# Side-chain swaps in a minibinder for a Nudix hydrolase domain

The target is a Nudix hydrolase domain-containing protein from the TACK group.

Target sequence: MVKRLYPKKPLIGVGAVIVCNGRILLEKRKGEPGKGKWSIPGGLVELGERAEQTVIREVREETNLEVENPELIDVVDSITFDEGGRIKYHFVIIDYFVKLKGGTVKAADDAAELKWVPFSEVEKYDLTRTFKEFFERNFKQLQELNSCKEA

Starting binder sequence: MEFSEEELRRLTRELAAAYNAGDEAMGAVIRRYGFETLRAFARQDEVEPAFARYLESTLDRAEQ

Co-folded model of the target and the binder:
């Protein structure tokens, strides 16, 4: 089990930008940091795993979607401090654009923890700080992406 | 520039809260105290090294 709270070293994570029909797939976080806030699907890179495979694995695990062809968008630093200035959490997050492998987006729209959100409505959600900054920094590029092509 | 123990503790808490809240909150703190004061704070021996490092880089980015 990898220790996330008060870590000895930064941890490496990934995020998946999945966009269909002008809507981005958001996920409500189940754990800290940012529990109860919305972000993109993702997770930590496991020892011995390539980051591009991590993003494919995490999307499958969290959303039941199959994705392919990860393309790097940005690398973001996610650092949380306690009141004494000590680092509580430190992640380096690699955010990828991914393509759907075909088939039907399933259960993602109906899941309590997942939502397809129009770009105009993203900032109405209680977003994690890190995702909010990523979204604002990359907003123009993100609007041009499409993970879903006609099957 | 010198800081009392109470001032160090108070500013640390305020900066940490601003980092956790995001860029707008951090911008407000920078405007309130100014670059000179915050850089002097970052150089105090009592400030955690990683915190000081991150603060210095934050100030560098904000001055660009």
């Amino acid at each position: 089990m990898v220790k996330r709270l008060y870590p000895k070293k930064p941890l490496i994570g990934v995020g998946a930008v999945i966009v269909c029909n002008g809507r981005i797939l958001l996920e409500k976080r189940k754990g800290e940091p940012g529990k109860g806030k919305w972000s993109i699907p993702g997770g930590l890179v496991e020892l011995g795993e390539r980051a591009e495979q991590t993003v494919i694995r995490e999307v499958r695990e969290e959303t039941n979607l199959e994705v392919e062809n990860p393309e790097l968008i940005d690398v973001v630093d996610s650092i949380t401090f306690d009141e004494g200035g000590r680092i509580k959490y430190h992640f380096v997050i690699i955010d990828y654009f991914v393509k759907l492998k075909g088939g039907t987006v399933k259960a993602a729209d109906d899941a309590a923890e997942l939502k397809w959100v129009p770009f105009s409505e993203v900032e109405k959600y209680d977003l994690t700080r890190t995702f909010k900054e990523f979204f604002e920094r990359n907003f123009k590029q993100l609007q041009e992406l499409n993970s879903c092509k006609e099957a | 520039m010198e800081f009392s123990e109470e001032e160090l503790r108070r500013l640390t808490r305020e900066l940490a809260a601003a980092y956790n809240a995001g860029d707008e909150a951090m911008g407000a703190v920078i405007r309130r105290y100014g670059f000179e004061t915050l850089r002097a704070f970052a150089r105090q021996d009592e400030v955690e090294p990683a915190f000081a490092r991150y603060l210095e880089s934050t100030l560098d980015r904000a001055e660009q």

Every effect described here is judged by computer from a predicted structure, with neither structures nor outcomes measured.

## Candidate 1: V29A

What happens when Val29, in the binder's second helix, shrinks to alanine?

Prediction: The modelled interaction gets stronger, and V29A is carried forward. Neither valine nor alanine makes steady contact with the target, so the contacts do not explain the gain. An indirect effect on how the binder's helices sit together is possible.

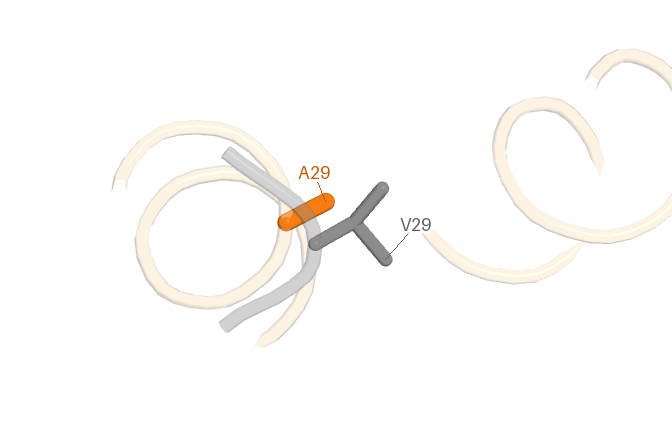
V29A has no target residue near enough to draw; close-ups show the old side chain in gray, the new one in orange and target residues in blue. Here and below, any dashes link polar atoms that lie close in one sampled model; only those that persist from model to model count as bonds in the text.

## Candidate 2: A16Q

How does glutamine fare in place of Ala16, in the binder's first helix?

Prediction: Binding is predicted to be much weaker. Alanine only grazes the target's Phe81 and Asp82, and with glutamine the binder has no reliable placement on the target. The light contact may reflect a tight space that cannot take a longer side chain.

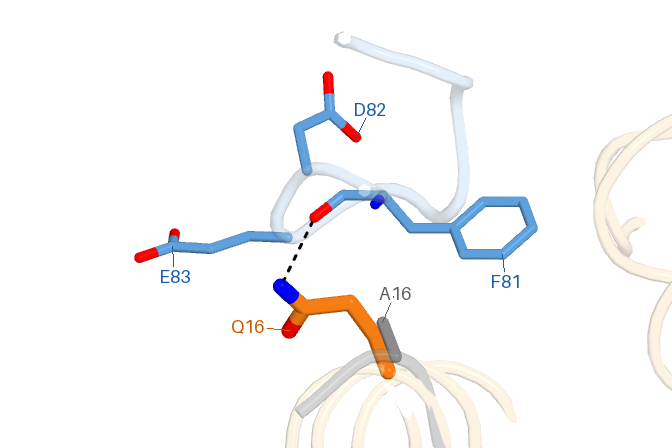
A16Q with target residues Phe81, Asp82 and Glu83.

## Candidate 3: N20Q

What does lengthening the binder's Asn20, in the first helix, to glutamine do?

Prediction: The swap is predicted to be highly deleterious. Asparagine packs against the target's Thr80, hydrogen-bonds to the backbone of Phe81 and has a backbone hydrogen bond with Arg129. Glutamine leaves the arrangement of the complex uncertain. It keeps the amide group, but its extra carbon probably carries that group past the spot where it can bond.

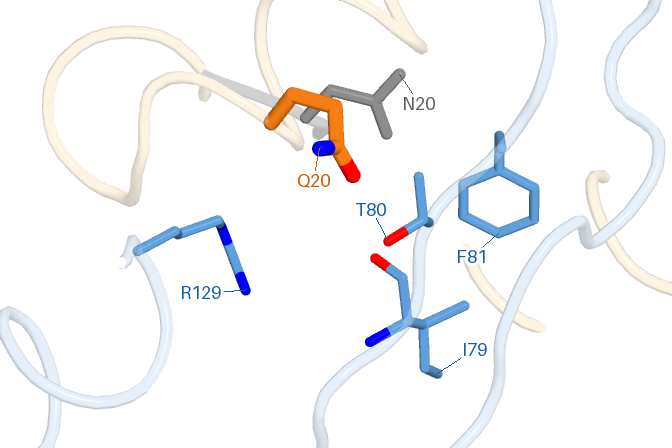
N20Q beside the target's Ile79, Thr80, Phe81 and Arg129.

## Candidate 4: D23Y

The binder's Asp23 lies in the second helix. What follows if it becomes tyrosine?

Prediction: The modelled interaction gets weaker. Aspartate packs against the target's Glu133 and shares a backbone hydrogen bond with it, although both residues are negative. Tyrosine keeps these contacts, removes the like-charge pairing and adds a hydrogen bond to the target's Arg137. All of this looks favorable, so the contacts leave the loss unexplained.

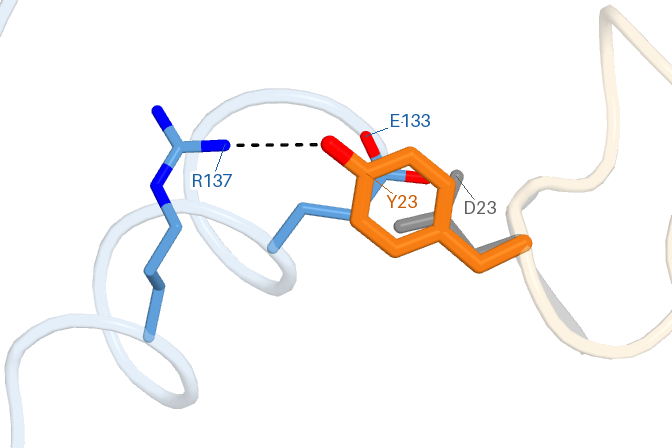
D23Y with Glu133 and Arg137 of the target.

## Candidate 5: D23H

How does histidine compare with the binder's Asp23?

Prediction: This swap is predicted to be neutral, and the best design so far keeps aspartate. Histidine retains the packing and backbone hydrogen bond with the target's Glu133, and replaces the like-charge pairing with a further hydrogen bond. Since this brings no gain, the neighboring negative charges may cost little.

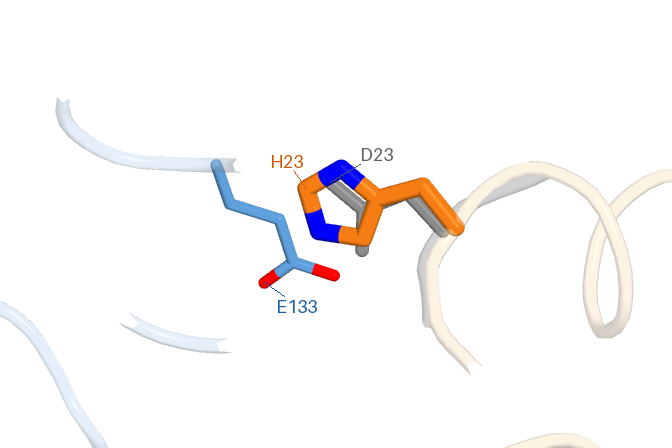
D23H next to the target's Glu133.

## Candidate 6: Y54F

What is the effect of removing the hydroxyl from Tyr54, in the binder's fourth helix?

Prediction: Predicted binding is far weaker. Tyrosine rests against the target's strand residues Ile79 and Phe81, whereas phenylalanine reaches only Phe81. Elsewhere, the binder's Asp23 stops packing against the target's Glu133. The hydroxyl may help position the ring, although no hydrogen bond from it to the target is evident.

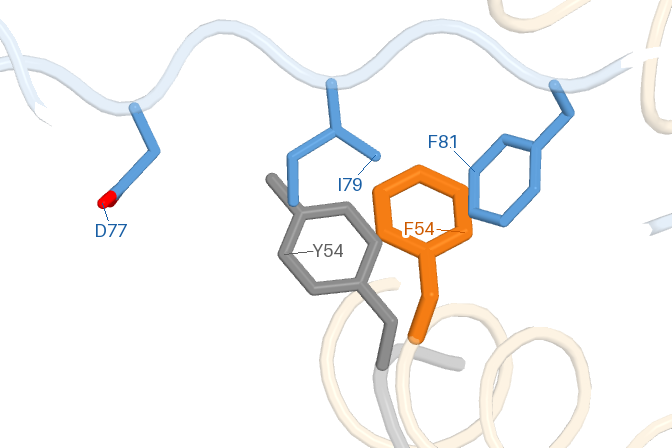
Y54F with target residues Asp77, Ile79 and Phe81.

## Candidate 7: F51Y

What is the effect of adding a hydroxyl to Phe51, in the binder's fourth helix?

Prediction: The modelled interaction gets much weaker. Either ring packs against the target's Phe81 and Gly85, but with tyrosine the binder's Ala50 loses touch with the target's Ile87. A hydroxyl takes up room and needs a hydrogen-bond partner, so it may fit poorly against this nonpolar patch.

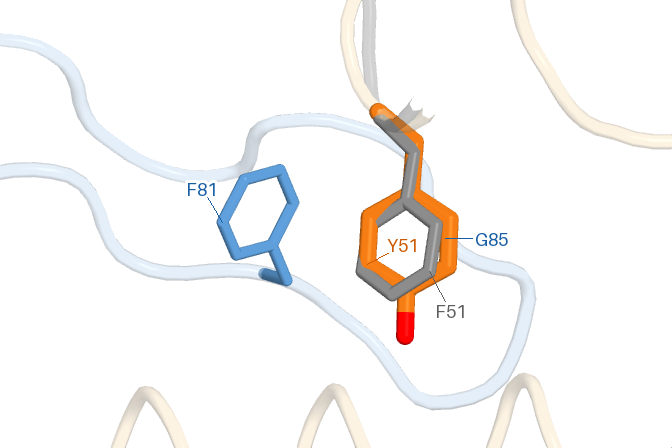
F51Y beside Phe81 and Gly85 of the target.

## Candidate 8: Y19F

How does the design respond when Tyr19, in the binder's first helix, becomes phenylalanine?

Prediction: The swap is predicted to strengthen binding, making Y19F/V29A the best design so far. Both rings pack against the target's Phe81, which suggests that the ring supplies the useful contact and the hydroxyl is a burden. The binder's Asp23 stops packing against the target's Glu133 here too, so that loss alone is unlikely to explain Y54F.

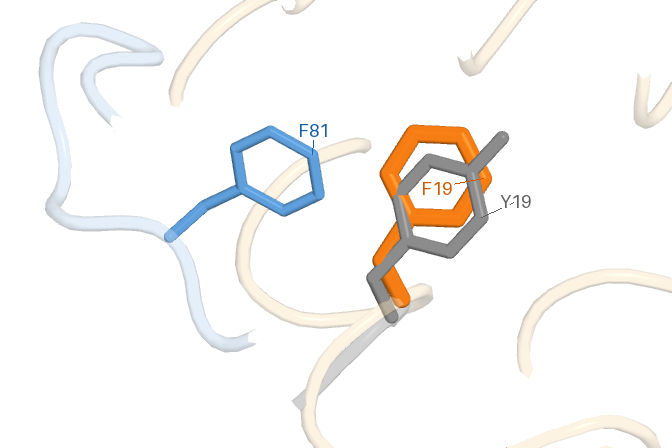
Y19F with the target's Phe81.

## Candidate 9: T12Y

What happens when tyrosine replaces Thr12, in the binder's first helix?

Prediction: Binding is predicted to weaken sharply. Threonine sits against Gly84 in a target loop, and tyrosine extends that contact to Gly85. The binder's Asp23 packs against the target's Glu133 again, but the binder's Glu48 loses its contact with Gly85. The large ring may crowd the loop and displace an existing partner.

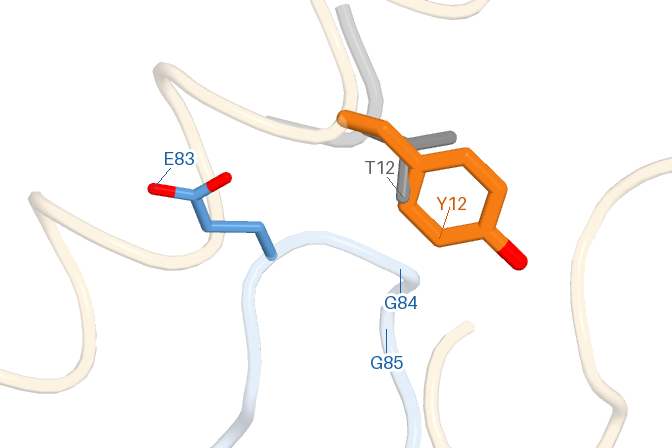
T12Y along the target's Glu83, Gly84 and Gly85.

## Candidate 10: Y54H

What does histidine do in place of the binder's Tyr54?

Prediction: Predicted binding is about the same, and Tyr54 stays. Like phenylalanine, histidine touches the target's Phe81 but not Ile79, so losing Ile79 cannot by itself account for the Y54F result. Tyrosine and histidine both have a polar group on the ring, which may be what this position prefers. The comparison is imperfect because Y54F was tested before Y19F was adopted.

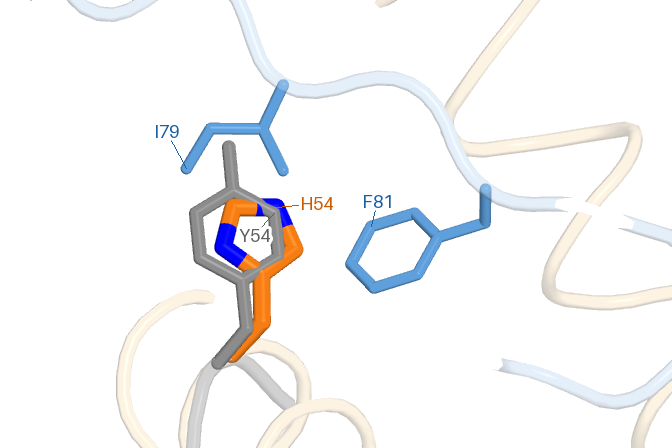
Y54H with target residues Ile79 and Phe81.

## Candidate 11: N20T

How does threonine fare at the binder's Asn20?

Prediction: The modelled interaction gets far weaker. The backbone hydrogen bond with the target's Arg129 survives, but the packing against Thr80 and the hydrogen bond to the Phe81 backbone both disappear. Threonine is polar, yet probably too short to reach. Taken with N20Q, this suggests that the site needs an amide at just the distance asparagine provides.

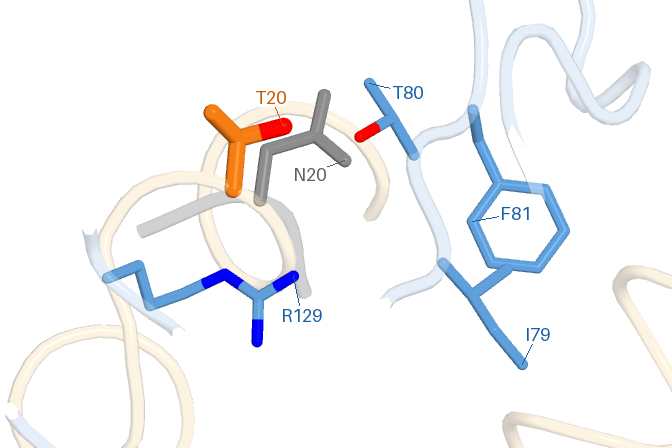
N20T near Ile79, Thr80, Phe81 and Arg129 of the target.

## Candidate 12: D23K

What follows from reversing the charge of the binder's Asp23 with lysine?

Prediction: The reversal is predicted to be strongly deleterious. Aspartate lies close to the target's negative Glu133, so a positive side chain might seem a natural partner. Yet no dependable bound arrangement emerges with lysine, leaving no contacts to explain the result. As with tyrosine and histidine, removing the like-charge pairing brings no benefit.

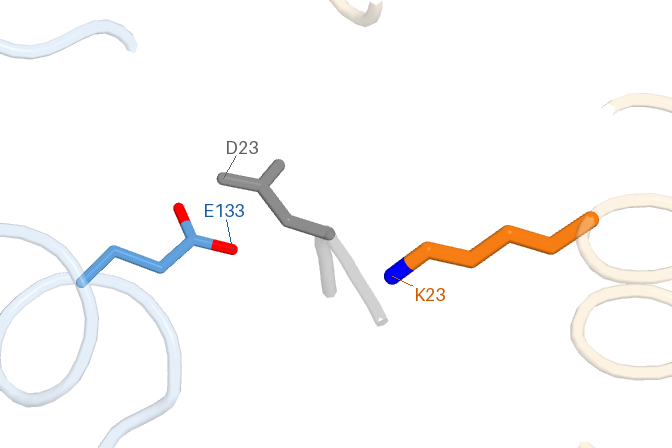
D23K, laid onto the earlier design's pose, with the target's Glu133.

## Candidate 13: A16K

What happens when the binder's Ala16 becomes lysine?

Prediction: Predicted binding is much weaker. Alanine brushes the target's Phe81 and Asp82, while the lysine variant cannot be placed on the target with confidence. Lysine could in principle pair with the acidic Asp82, but as with glutamine, its length probably outweighs any polar attraction.

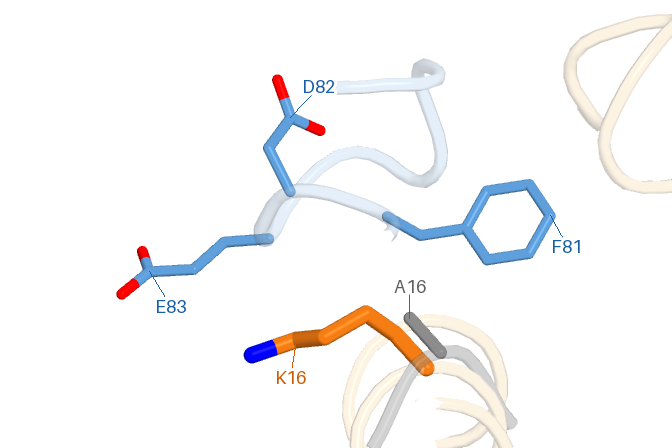
A16K with the target's Phe81, Asp82 and Glu83.

## Candidate 14: A16L

How does a nonpolar leucine compare with the binder's Ala16?

Prediction: This swap is predicted to weaken binding greatly. Where alanine makes only light contact, leucine presses against the target's Phe81, Glu83 and Gly85, and the binder's Phe19 gains contact with the target's Ile79 and Arg129. However, the binder's Thr12, Arg13 and Asn20 lose their packing against the target's Gly84, Glu83 and Thr80, respectively. The added bulk seems to shift the first helix. Polar, charged and nonpolar replacements all fare badly, which points to size as the limit.

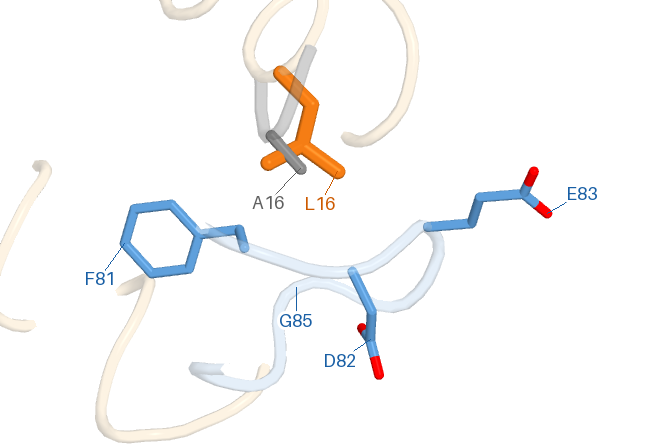
A16L among target residues Phe81, Asp82, Glu83 and Gly85.

## Candidate 15: F51Y

What does tyrosine do at the binder's Phe51 now that Y19F is in place?

Prediction: Once again, the modelled interaction gets much weaker. The ring still packs against the target's Phe81 and Gly85. The binder's Glu48 gains a salt bridge with the target's Arg86 but loses contact with Gly85. The surrounding changes differ from those in candidate 7, so the hydroxyl itself is the likely common cause.

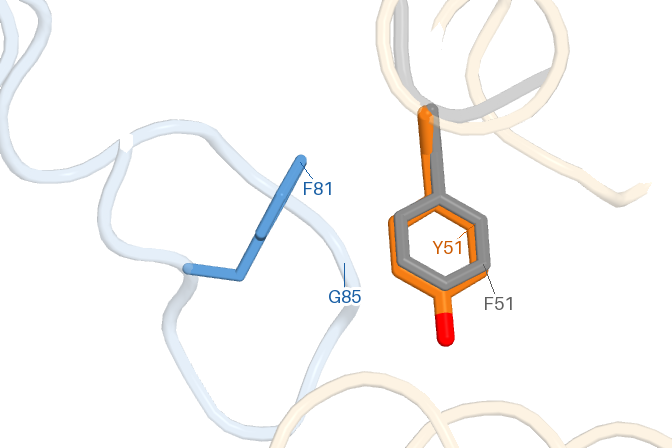
F51Y in the Y19F/V29A design, with the target's Phe81 and Gly85.

## Candidate 16: F19Q

What is the effect of exchanging the binder's Phe19 for glutamine?

Prediction: Binding is predicted to be far weaker. Glutamine keeps contact with the target's Phe81, and adds a hydrogen bond to the Ile79 backbone and a backbone hydrogen bond with Arg129. These apparently cannot replace a broad aromatic surface against Phe81. The order of preference, phenylalanine over tyrosine over glutamine, fits a site that favors a nonpolar ring.

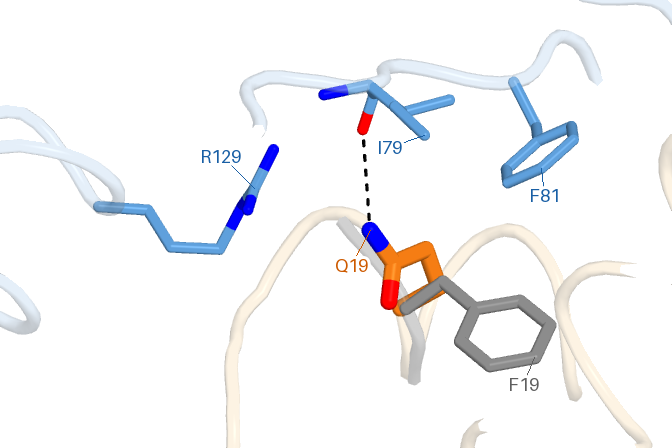
F19Q with Ile79, Phe81 and Arg129 of the target.

## Candidate 17: R13V

How does valine fare in place of Arg13, in the binder's first helix?

Prediction: The modelled interaction is essentially unchanged, and Arg13 is retained. Both side chains pack against the target's Glu83. Arginine forms no salt bridge there despite its opposite charge, so the carbon atoms near its backbone may supply a contact that valine can match.

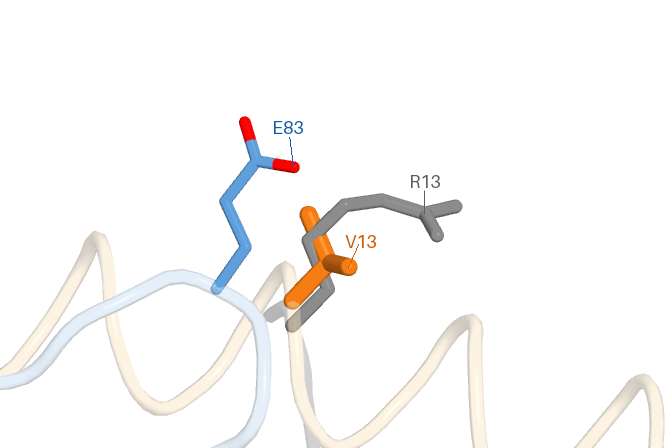
R13V beside the target's Glu83.

## Candidate 18: F51L

What happens when the binder's Phe51 becomes leucine?

Prediction: The swap is predicted to be neutral, so Phe51 stays. Leucine preserves the packing against the target's Phe81 and Gly85. The binder's Asp23 regains packing with the target's Glu133, and the binder's Glu48 forms a salt bridge with the target's Arg86, without a net gain. Set beside F51Y, this suggests that the position needs a nonpolar side chain, though not necessarily a ring.

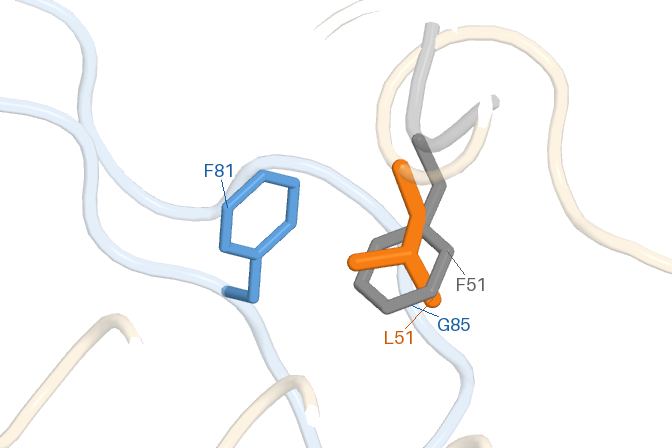
F51L with target residues Phe81 and Gly85.

## What this target wants from a binder

The best design overall is Y19F/V29A. Its predicted binding is much stronger than that of the starting binder, and its interface is modelled with confidence.

Final binder sequence: MEFSEEELRRLTRELAAAFNAGDEAMGAAIRRYGFETLRAFARQDEVEPAFARYLESTLDRAEQ

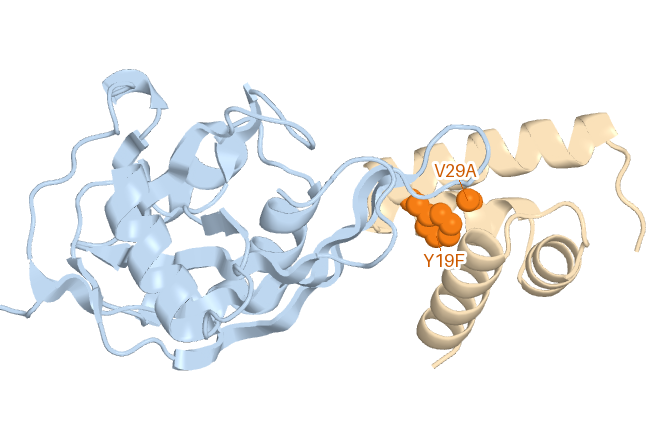
The whole final complex, with the target in pale blue, the binder in pale orange and the side chains that differ from the start as orange spheres.

The predictions favor a binder that surrounds the target's Phe81 and lies close along the following loop, out to Ile87. Binder positions 19, 51 and 54 all pack against Phe81, with different needs. Position 19 does best with phenylalanine, position 51 accepts phenylalanine or leucine, and position 54 accepts a polar ring, either tyrosine or histidine. The binder's Asn20 adds a hydrogen bond to the Phe81 backbone, and neither the longer nor the shorter replacement can stand in for it.

Along the target's loop, the predictions favor compact binder residues, with alanine at 16 and threonine over tyrosine at 12. The binder's Glu48 and Ala50 also touch this loop but were not varied. Binder position 13 tolerates arginine or valine, and position 23 aspartate or histidine. Away from the interface, alanine is preferred to valine at 29.

The changes to avoid in the binder, according to the predictions, are bulk at 12 or 16, glutamine at 19, tyrosine at 51, phenylalanine at 54, and lysine or tyrosine at 23. Extra hydrogen bonds and apparently better charge matches bring no predicted gain in these candidates, so preserving the close fit around the target's Phe81 comes first.